# Designing a minibinder against Vibrio dihydrofolate reductase

The target is dihydrofolate reductase from the Vibrio harveyi group.

Target sequence: MIRLVVALTEDHVIAKNGELPFHLSDDLKHFKALTKGRTVVMGRKTYDSIGQPLPDRKNVIMMRYPHAIENAYVVDGTKQLFGFFGNDFDVIGGSEIYRLFLEMGVIDELIVTHIHDTVKEGVLTRMPADFLDGFIKKETLFAQDKDENNDASFTVVRYVRSEKE

Starting binder sequence: MSRPERVLARLEKYFLPPEIFVVMKIADVYEKYKSILSEEELKELLKERARGLRPGVDSDEVVDRLFSIPKEERKELMREIDELLEEHQ

Predicted structure:
């Protein structure tokens, strides 16, 4: 099962100036619990932003020109990724990696944090407007009000591909 | 365990995560020349190819470690890696 895990604003912003647009402590806790014990797949820019491999899971960094990263797997494309990690991983960003997997049509589930706010300033990176096409809402996992630890309110939703059983 | 998971687990027995990229990239050369070259000639060819990757690990040592694996086990492992990579385009 391939999941795409993303947090975005009402206008689909996933990054402001190369960083997360809001500090959402409870979304981070959810993300860590959701992906623990799985394989996580990310691009180099996302890895550089995190700064180190995420603990308690396999970290796979997709790089056009691979070089060693301590305690991480490096792959130069989807052939190595699918060949050795199968179809059981979480795609965690960034925008280039999200677009790659959406275009391939191999995503089984989307785990989406809908941030109930917008970002108007900075260099903004967005998900495609149609990224939910072909998916249906299966459940709301939880909702969080804006508070001391969360800069905005948000709702975490699980989407599944709209295929018949 | 799935076949990719089994093969990756066998790789992890001998190699660290960043070293596995080198082994993945030389498997096709191994399979192409294993019946043409001697073990020593094959080992040197793989070292030259691995150095060309500029992987940021000691690729000579990675290849040396590959050849320290018992020959039968090494042959099976490299065949399975090559097959997995050929199945995914």

All structures and outcomes here are computed predictions, and none is measured in an experiment.

Step 1. The substitution is F21Y, in the binder's second helix, where the phenyl ring lies against target P66, V74, D76 and Q80. The result is a predicted gain, and this design becomes the running best. Y21 keeps those contacts and adds a hydrogen bond to target D76, although binder V7 loses touch with target F84. The likely benefit is that tyrosine preserves the ring's packing while offering a hydroxyl to the carboxylate beside it.

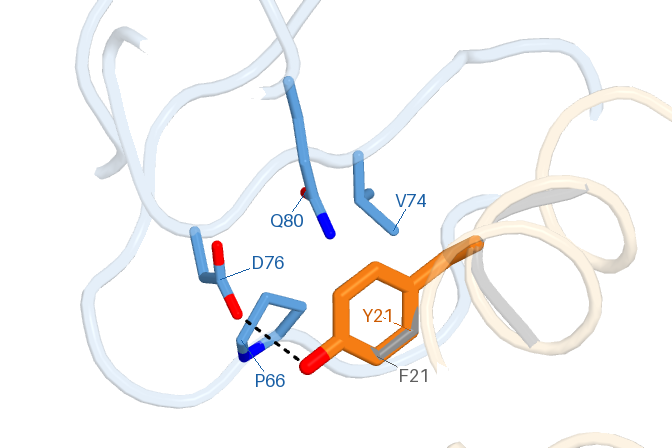
F21Y beside target P66, V74, D76 and Q80, with the old side chain in gray, the new one in orange and target residues in blue. Dashes in these pictures mark polar contacts in a single prediction; the text counts only contacts that most of the models share.

Step 2. P4M, L85W and H88L are made together. Binder P4, in the first helix, rests on target F84. In the fifth helix, L85 touches target K79, Q80 and F84, and H88 touches target K79, F82 and G83. The combination is predicted to be severely damaging and is dropped. The complex cannot be modelled reliably, so there are no new contacts to read. A bulky tryptophan may crowd the interface, but any of the three could be responsible.

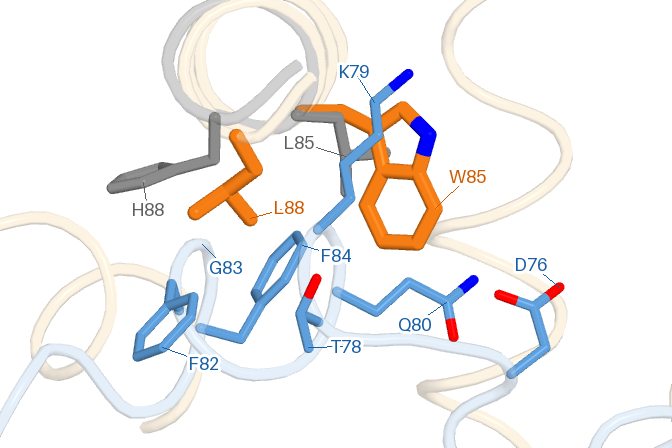
H88L and L85W, laid onto the earlier design's pose, near target K79, Q80, F82, G83 and F84.

Step 3. I81L and E86R both alter the binder's fifth helix, where I81 sits against target F84 and E86 only grazes target K79. A large predicted loss follows, with no dependable bound arrangement, and neither is kept. Leucine branches differently from isoleucine and might fit less well, while arginine reverses a charge near a target lysine. The two effects cannot be separated.

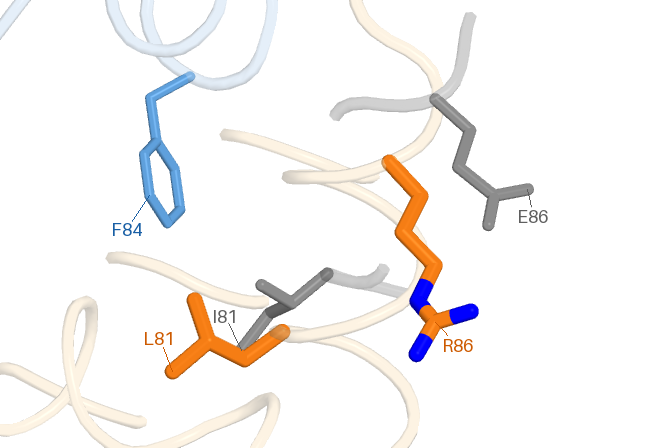
I81L and E86R, shown with target F84.

Step 4. K25P is paired with L85I. Binder K25, in the second helix, forms a salt bridge with target D76, and L85 lies against target K79, Q80 and F84. The pair brings a large predicted loss and is discarded. The binder's position on the target becomes uncertain. Proline is the natural suspect, since it removes the charge and lacks the backbone NH that a helix needs, but this step alone cannot clear L85I.

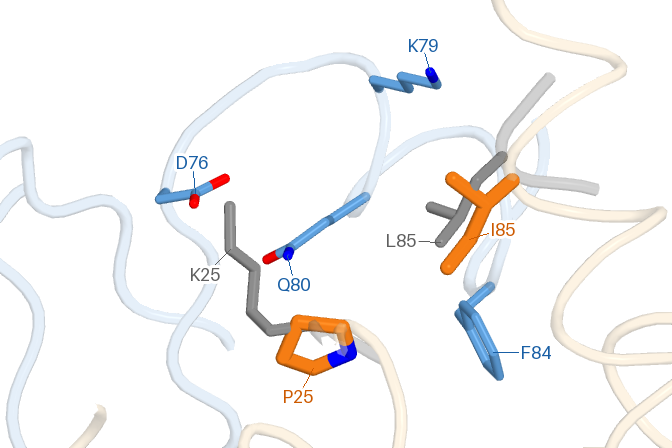
L85I and K25P with target D76, K79, Q80 and F84.

Step 5. L11H replaces a leucine in the binder's first helix that contacts target F84. This is predicted to be highly damaging, so leucine stays. No trustworthy complex emerges. Histidine is flatter and more polar than leucine, and probably makes a poor member of the nonpolar cluster around the target's phenyl ring.

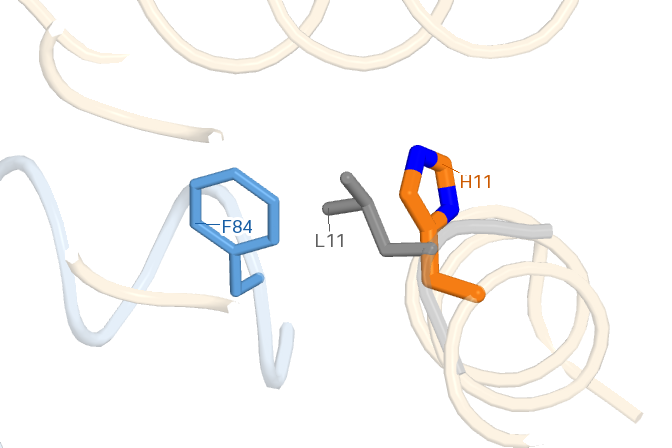
L11H next to target F84.

Step 6. P17D changes a proline in the binder's second helix that lies against target A72 and Y73. The predicted loss is large, and proline is retained. With no reliable model of the complex, the cause has to be inferred. Proline offers a rigid, nonpolar surface that suits a neighboring tyrosine, whereas aspartate would bring a charge that is costly to shield from water.

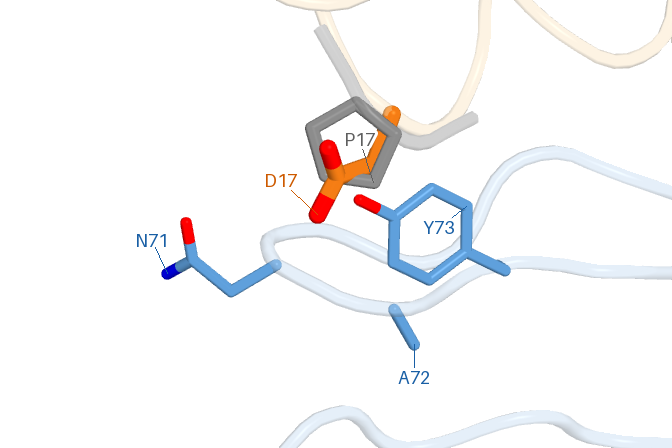
P17D with target N71, A72 and Y73.

Step 7. The substitution L84H falls in the binder's fifth helix, at a leucine that touches target F84. It is predicted to be very damaging and is not carried forward. Again the binder cannot be placed with confidence. As in step 5, a polar ring seems a poor replacement for leucine beside this target phenylalanine.

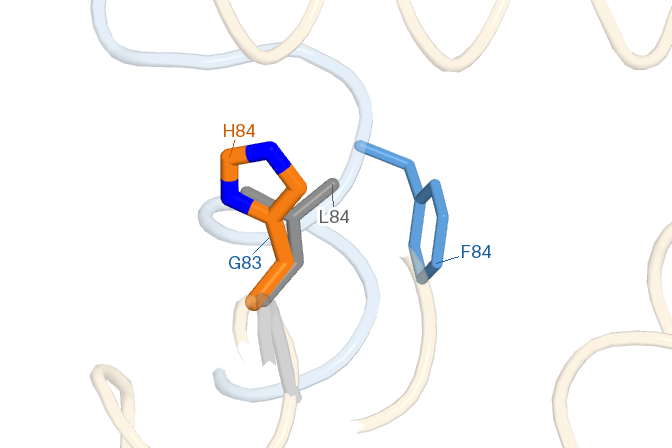
L84H beside target G83 and F84.

Step 8. A9K and R54L come together. Binder A9, in the first helix, has no consistent contact with the target, and R54, in a loop, just brushes target P66. The outcome is a large predicted gain, and both enter the running best. L54 settles against target P66, H67, A68 and V74. Binder P55 now also reaches target H67, and binder P17 reaches target N71. K9 still makes no lasting contact, so the likelier explanation is that leucine covers a mostly nonpolar patch that the charged arginine left unused, though neither substitution is tested alone.

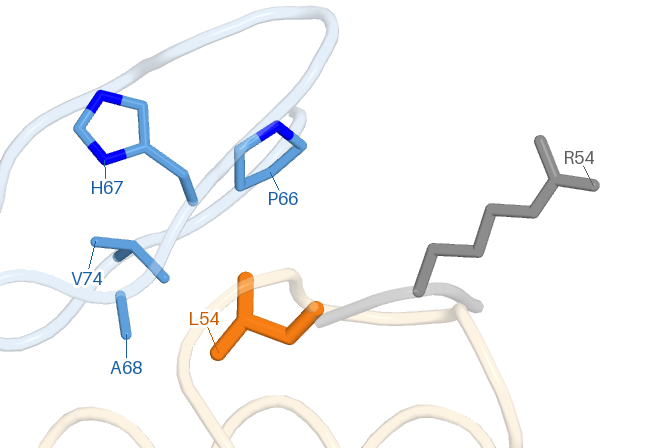
R54L, with the old binder laid onto the new pose, beside target P66, H67, A68 and V74.

Step 9. Y21Q and L54P change two binder residues that both touch target P66 and V74. Y21 also contacts target Q80 and hydrogen-bonds to target D76, while L54 also covers target H67 and A68. Together they give a large predicted loss, and the running best stands. Q21 hydrogen-bonds to target Q80 and the backbone of V74 but gives up D76. P54 retains only target P66 and H67, and binder P17 slips off target N71. The new hydrogen bonds apparently do not make up for the lost packing and the lost link to D76.

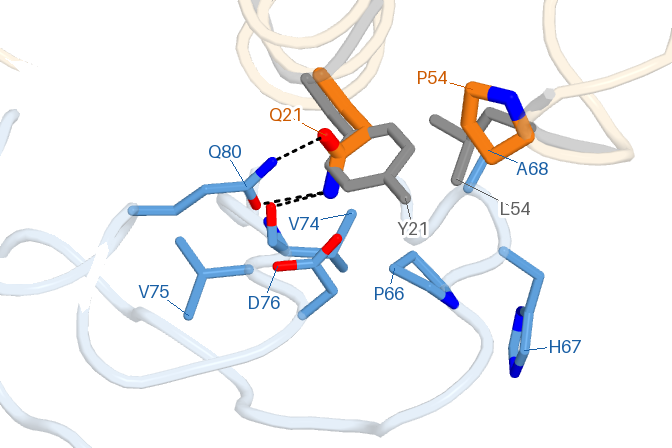
Y21Q and L54P with target P66, H67, A68, V74, D76 and Q80.

Step 10. L16K alters a binder loop residue that has no regular contact with the target. It is predicted to be tolerated, with essentially no change, and the running best keeps its leucine. K16 does not engage the target either, which probably explains why a charge is acceptable here although one at neighboring position 17 is not.

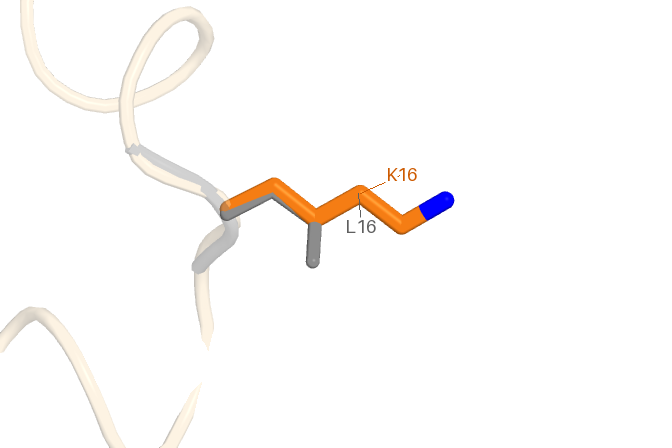
L16K, with no target residue close enough to be drawn.

Step 11. K25P is now made alone, again replacing the binder lysine that pairs with target D76. It produces a large predicted loss and is rejected. No convincing complex is modelled. Proline at this position is therefore enough to account for step 4, leaving the effect of L85I unknown. The missing salt bridge, a distorted helix or both could be the cause.

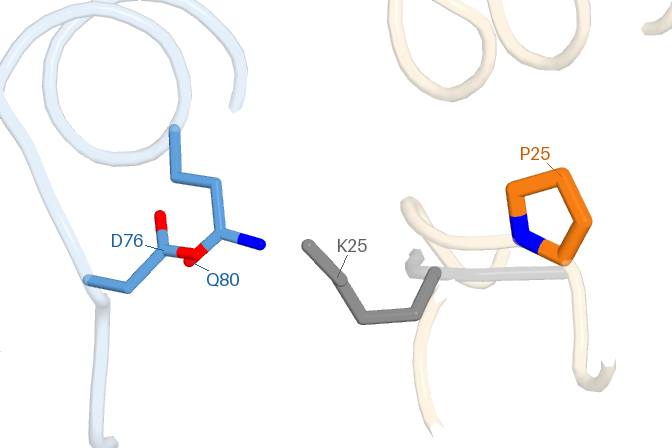
K25P near target D76 and Q80.

Step 12. P18S is combined with L54P. Binder P18, in the second helix, touches target A68, and L54 spans target P66, H67, A68 and V74. The pair is predicted to be damaging, though less so than the pair in step 9, and is set aside. S18 keeps the A68 contact and gains a backbone-to-backbone hydrogen bond with target A72. P54 again loses target A68 and V74, binder P17 leaves target N71, and binder E5 comes close to the similarly charged target D88. Reduced packing at position 54 plausibly outweighs the added hydrogen bond.

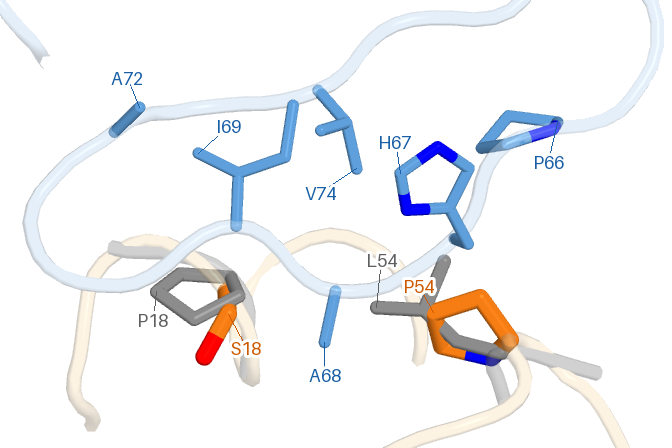
L54P and P18S with target P66, H67, A68, I69, A72 and V74.

Step 13. L54W, L84R and E86Q are introduced at once. In the running best, binder L54 covers target P66, H67, A68 and V74, L84 touches target G83, and E86 makes no persistent contact. The predicted loss is large, and none is adopted. W54 no longer holds any stable contact, suggesting that tryptophan is too big for this site. R84 lies against target G83 and F84 and hydrogen-bonds to the G83 backbone, while Q86 remains unengaged. Binder Y21 loses target V74, binder P17 loses target N71, and binder E5 approaches target D88. The vacated leucine site is a likely cause, but the charge at position 84 may contribute.

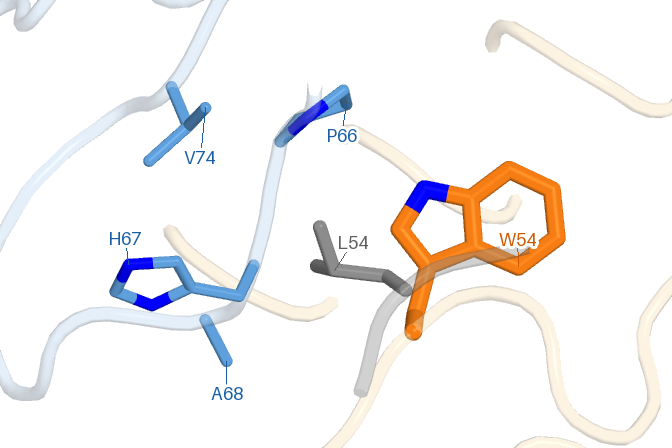
L54W with target P66, H67, A68 and V74.

Step 14. The substitutions are P18M, S35D and I81V. Binder P18 touches target A68, S35 lies farther along the second helix without a settled contact, and I81 meets target F84. The set is predicted to be advantageous and becomes the running best. M18 extends across target A68, I69 and E70 and forms the backbone hydrogen bond with target A72 also seen with serine. V81 still meets target F84, and D35 stays out of contact. The gain comes despite losing the salt bridge from binder E12 to target K58 and the contact of binder P17 with target N71. Methionine may help by supplying both a backbone NH, which proline lacks, and a long packing side chain, but its share is not isolated.

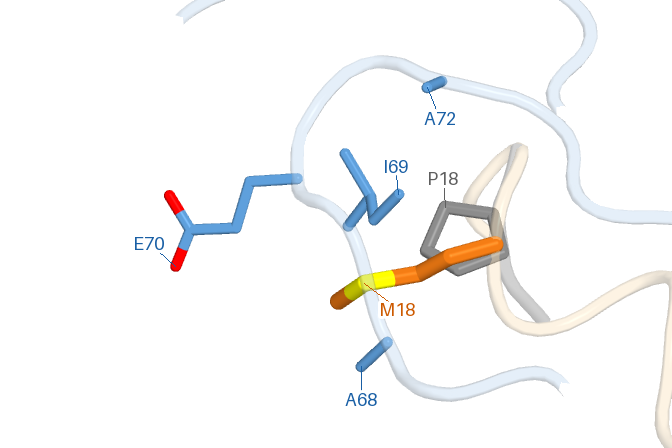
P18M with target A68, I69, E70 and A72.

Step 15. Y21L, L54S and H88N are made together. Binder Y21 contacts target P66, V74, D76 and Q80, L54 contacts target P66, H67, A68 and V74, and H88 contacts target F82 and G83. The result is a large predicted loss, so the running best is unchanged. L21 keeps only target P66 and V74, losing the hydrogen bond to D76. S54 merely skims the target loop, and binder M18 loses target E70. N88 preserves the histidine's contacts, so the smaller side chains at 21 and 54 are the more probable causes.

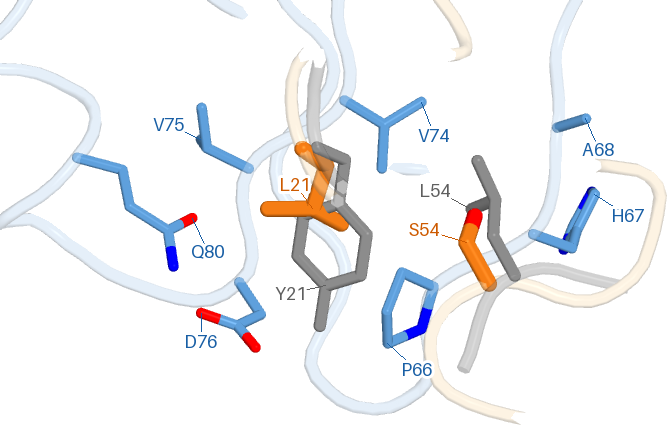
Y21L and L54S with target P66, H67, A68, V74, D76 and Q80.

The best design overall comes from step 14. It carries A9K, P18M, F21Y, S35D, R54L and I81V, and shows a large predicted gain over the start, with a confidently modelled interface.

Final binder sequence: MSRPERVLKRLEKYFLPMEIYVVMKIADVYEKYKDILSEEELKELLKERARGLLPGVDSDEVVDRLFSIPKEERKELMREVDELLEEHQ

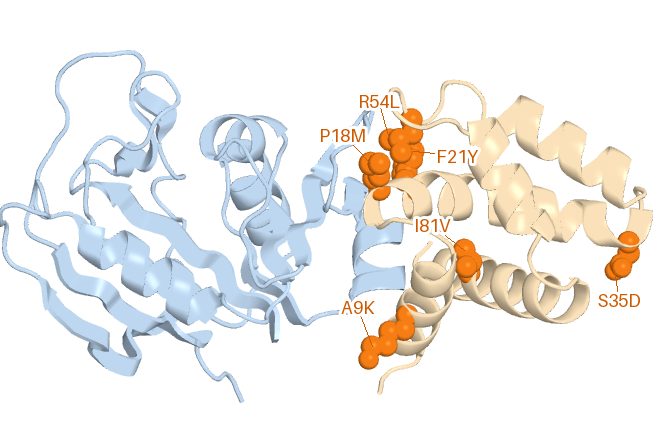
The whole final complex, with the target in pale blue, the binder in pale orange and the side chains that differ from the start as orange spheres.

Against this target, the predictions favor a binder that covers two largely nonpolar patches and pairs with target D76 between them. Around target F84, they favor nonpolar side chains, supplied here by binder P4, L11, M24, V81, L84 and L85. Histidine at 11 or 84 is best avoided.

Across target P66 to V74, the favored designs have leucine at binder position 54, while those with proline, serine or tryptophan there all lose ground, always alongside other substitutions. Proline is preferred to aspartate at binder position 17, against target A72 and Y73. At position 18, methionine appears to suit the target loop, adding packing and a backbone hydrogen bond.

For target D76, the predictions favor tyrosine at binder position 21, which both packs and hydrogen-bonds, and lysine at 25, in a helix unbroken by proline there. Beyond these positions, their broader lesson is to avoid trading well-fitted nonpolar packing for extra hydrogen bonds.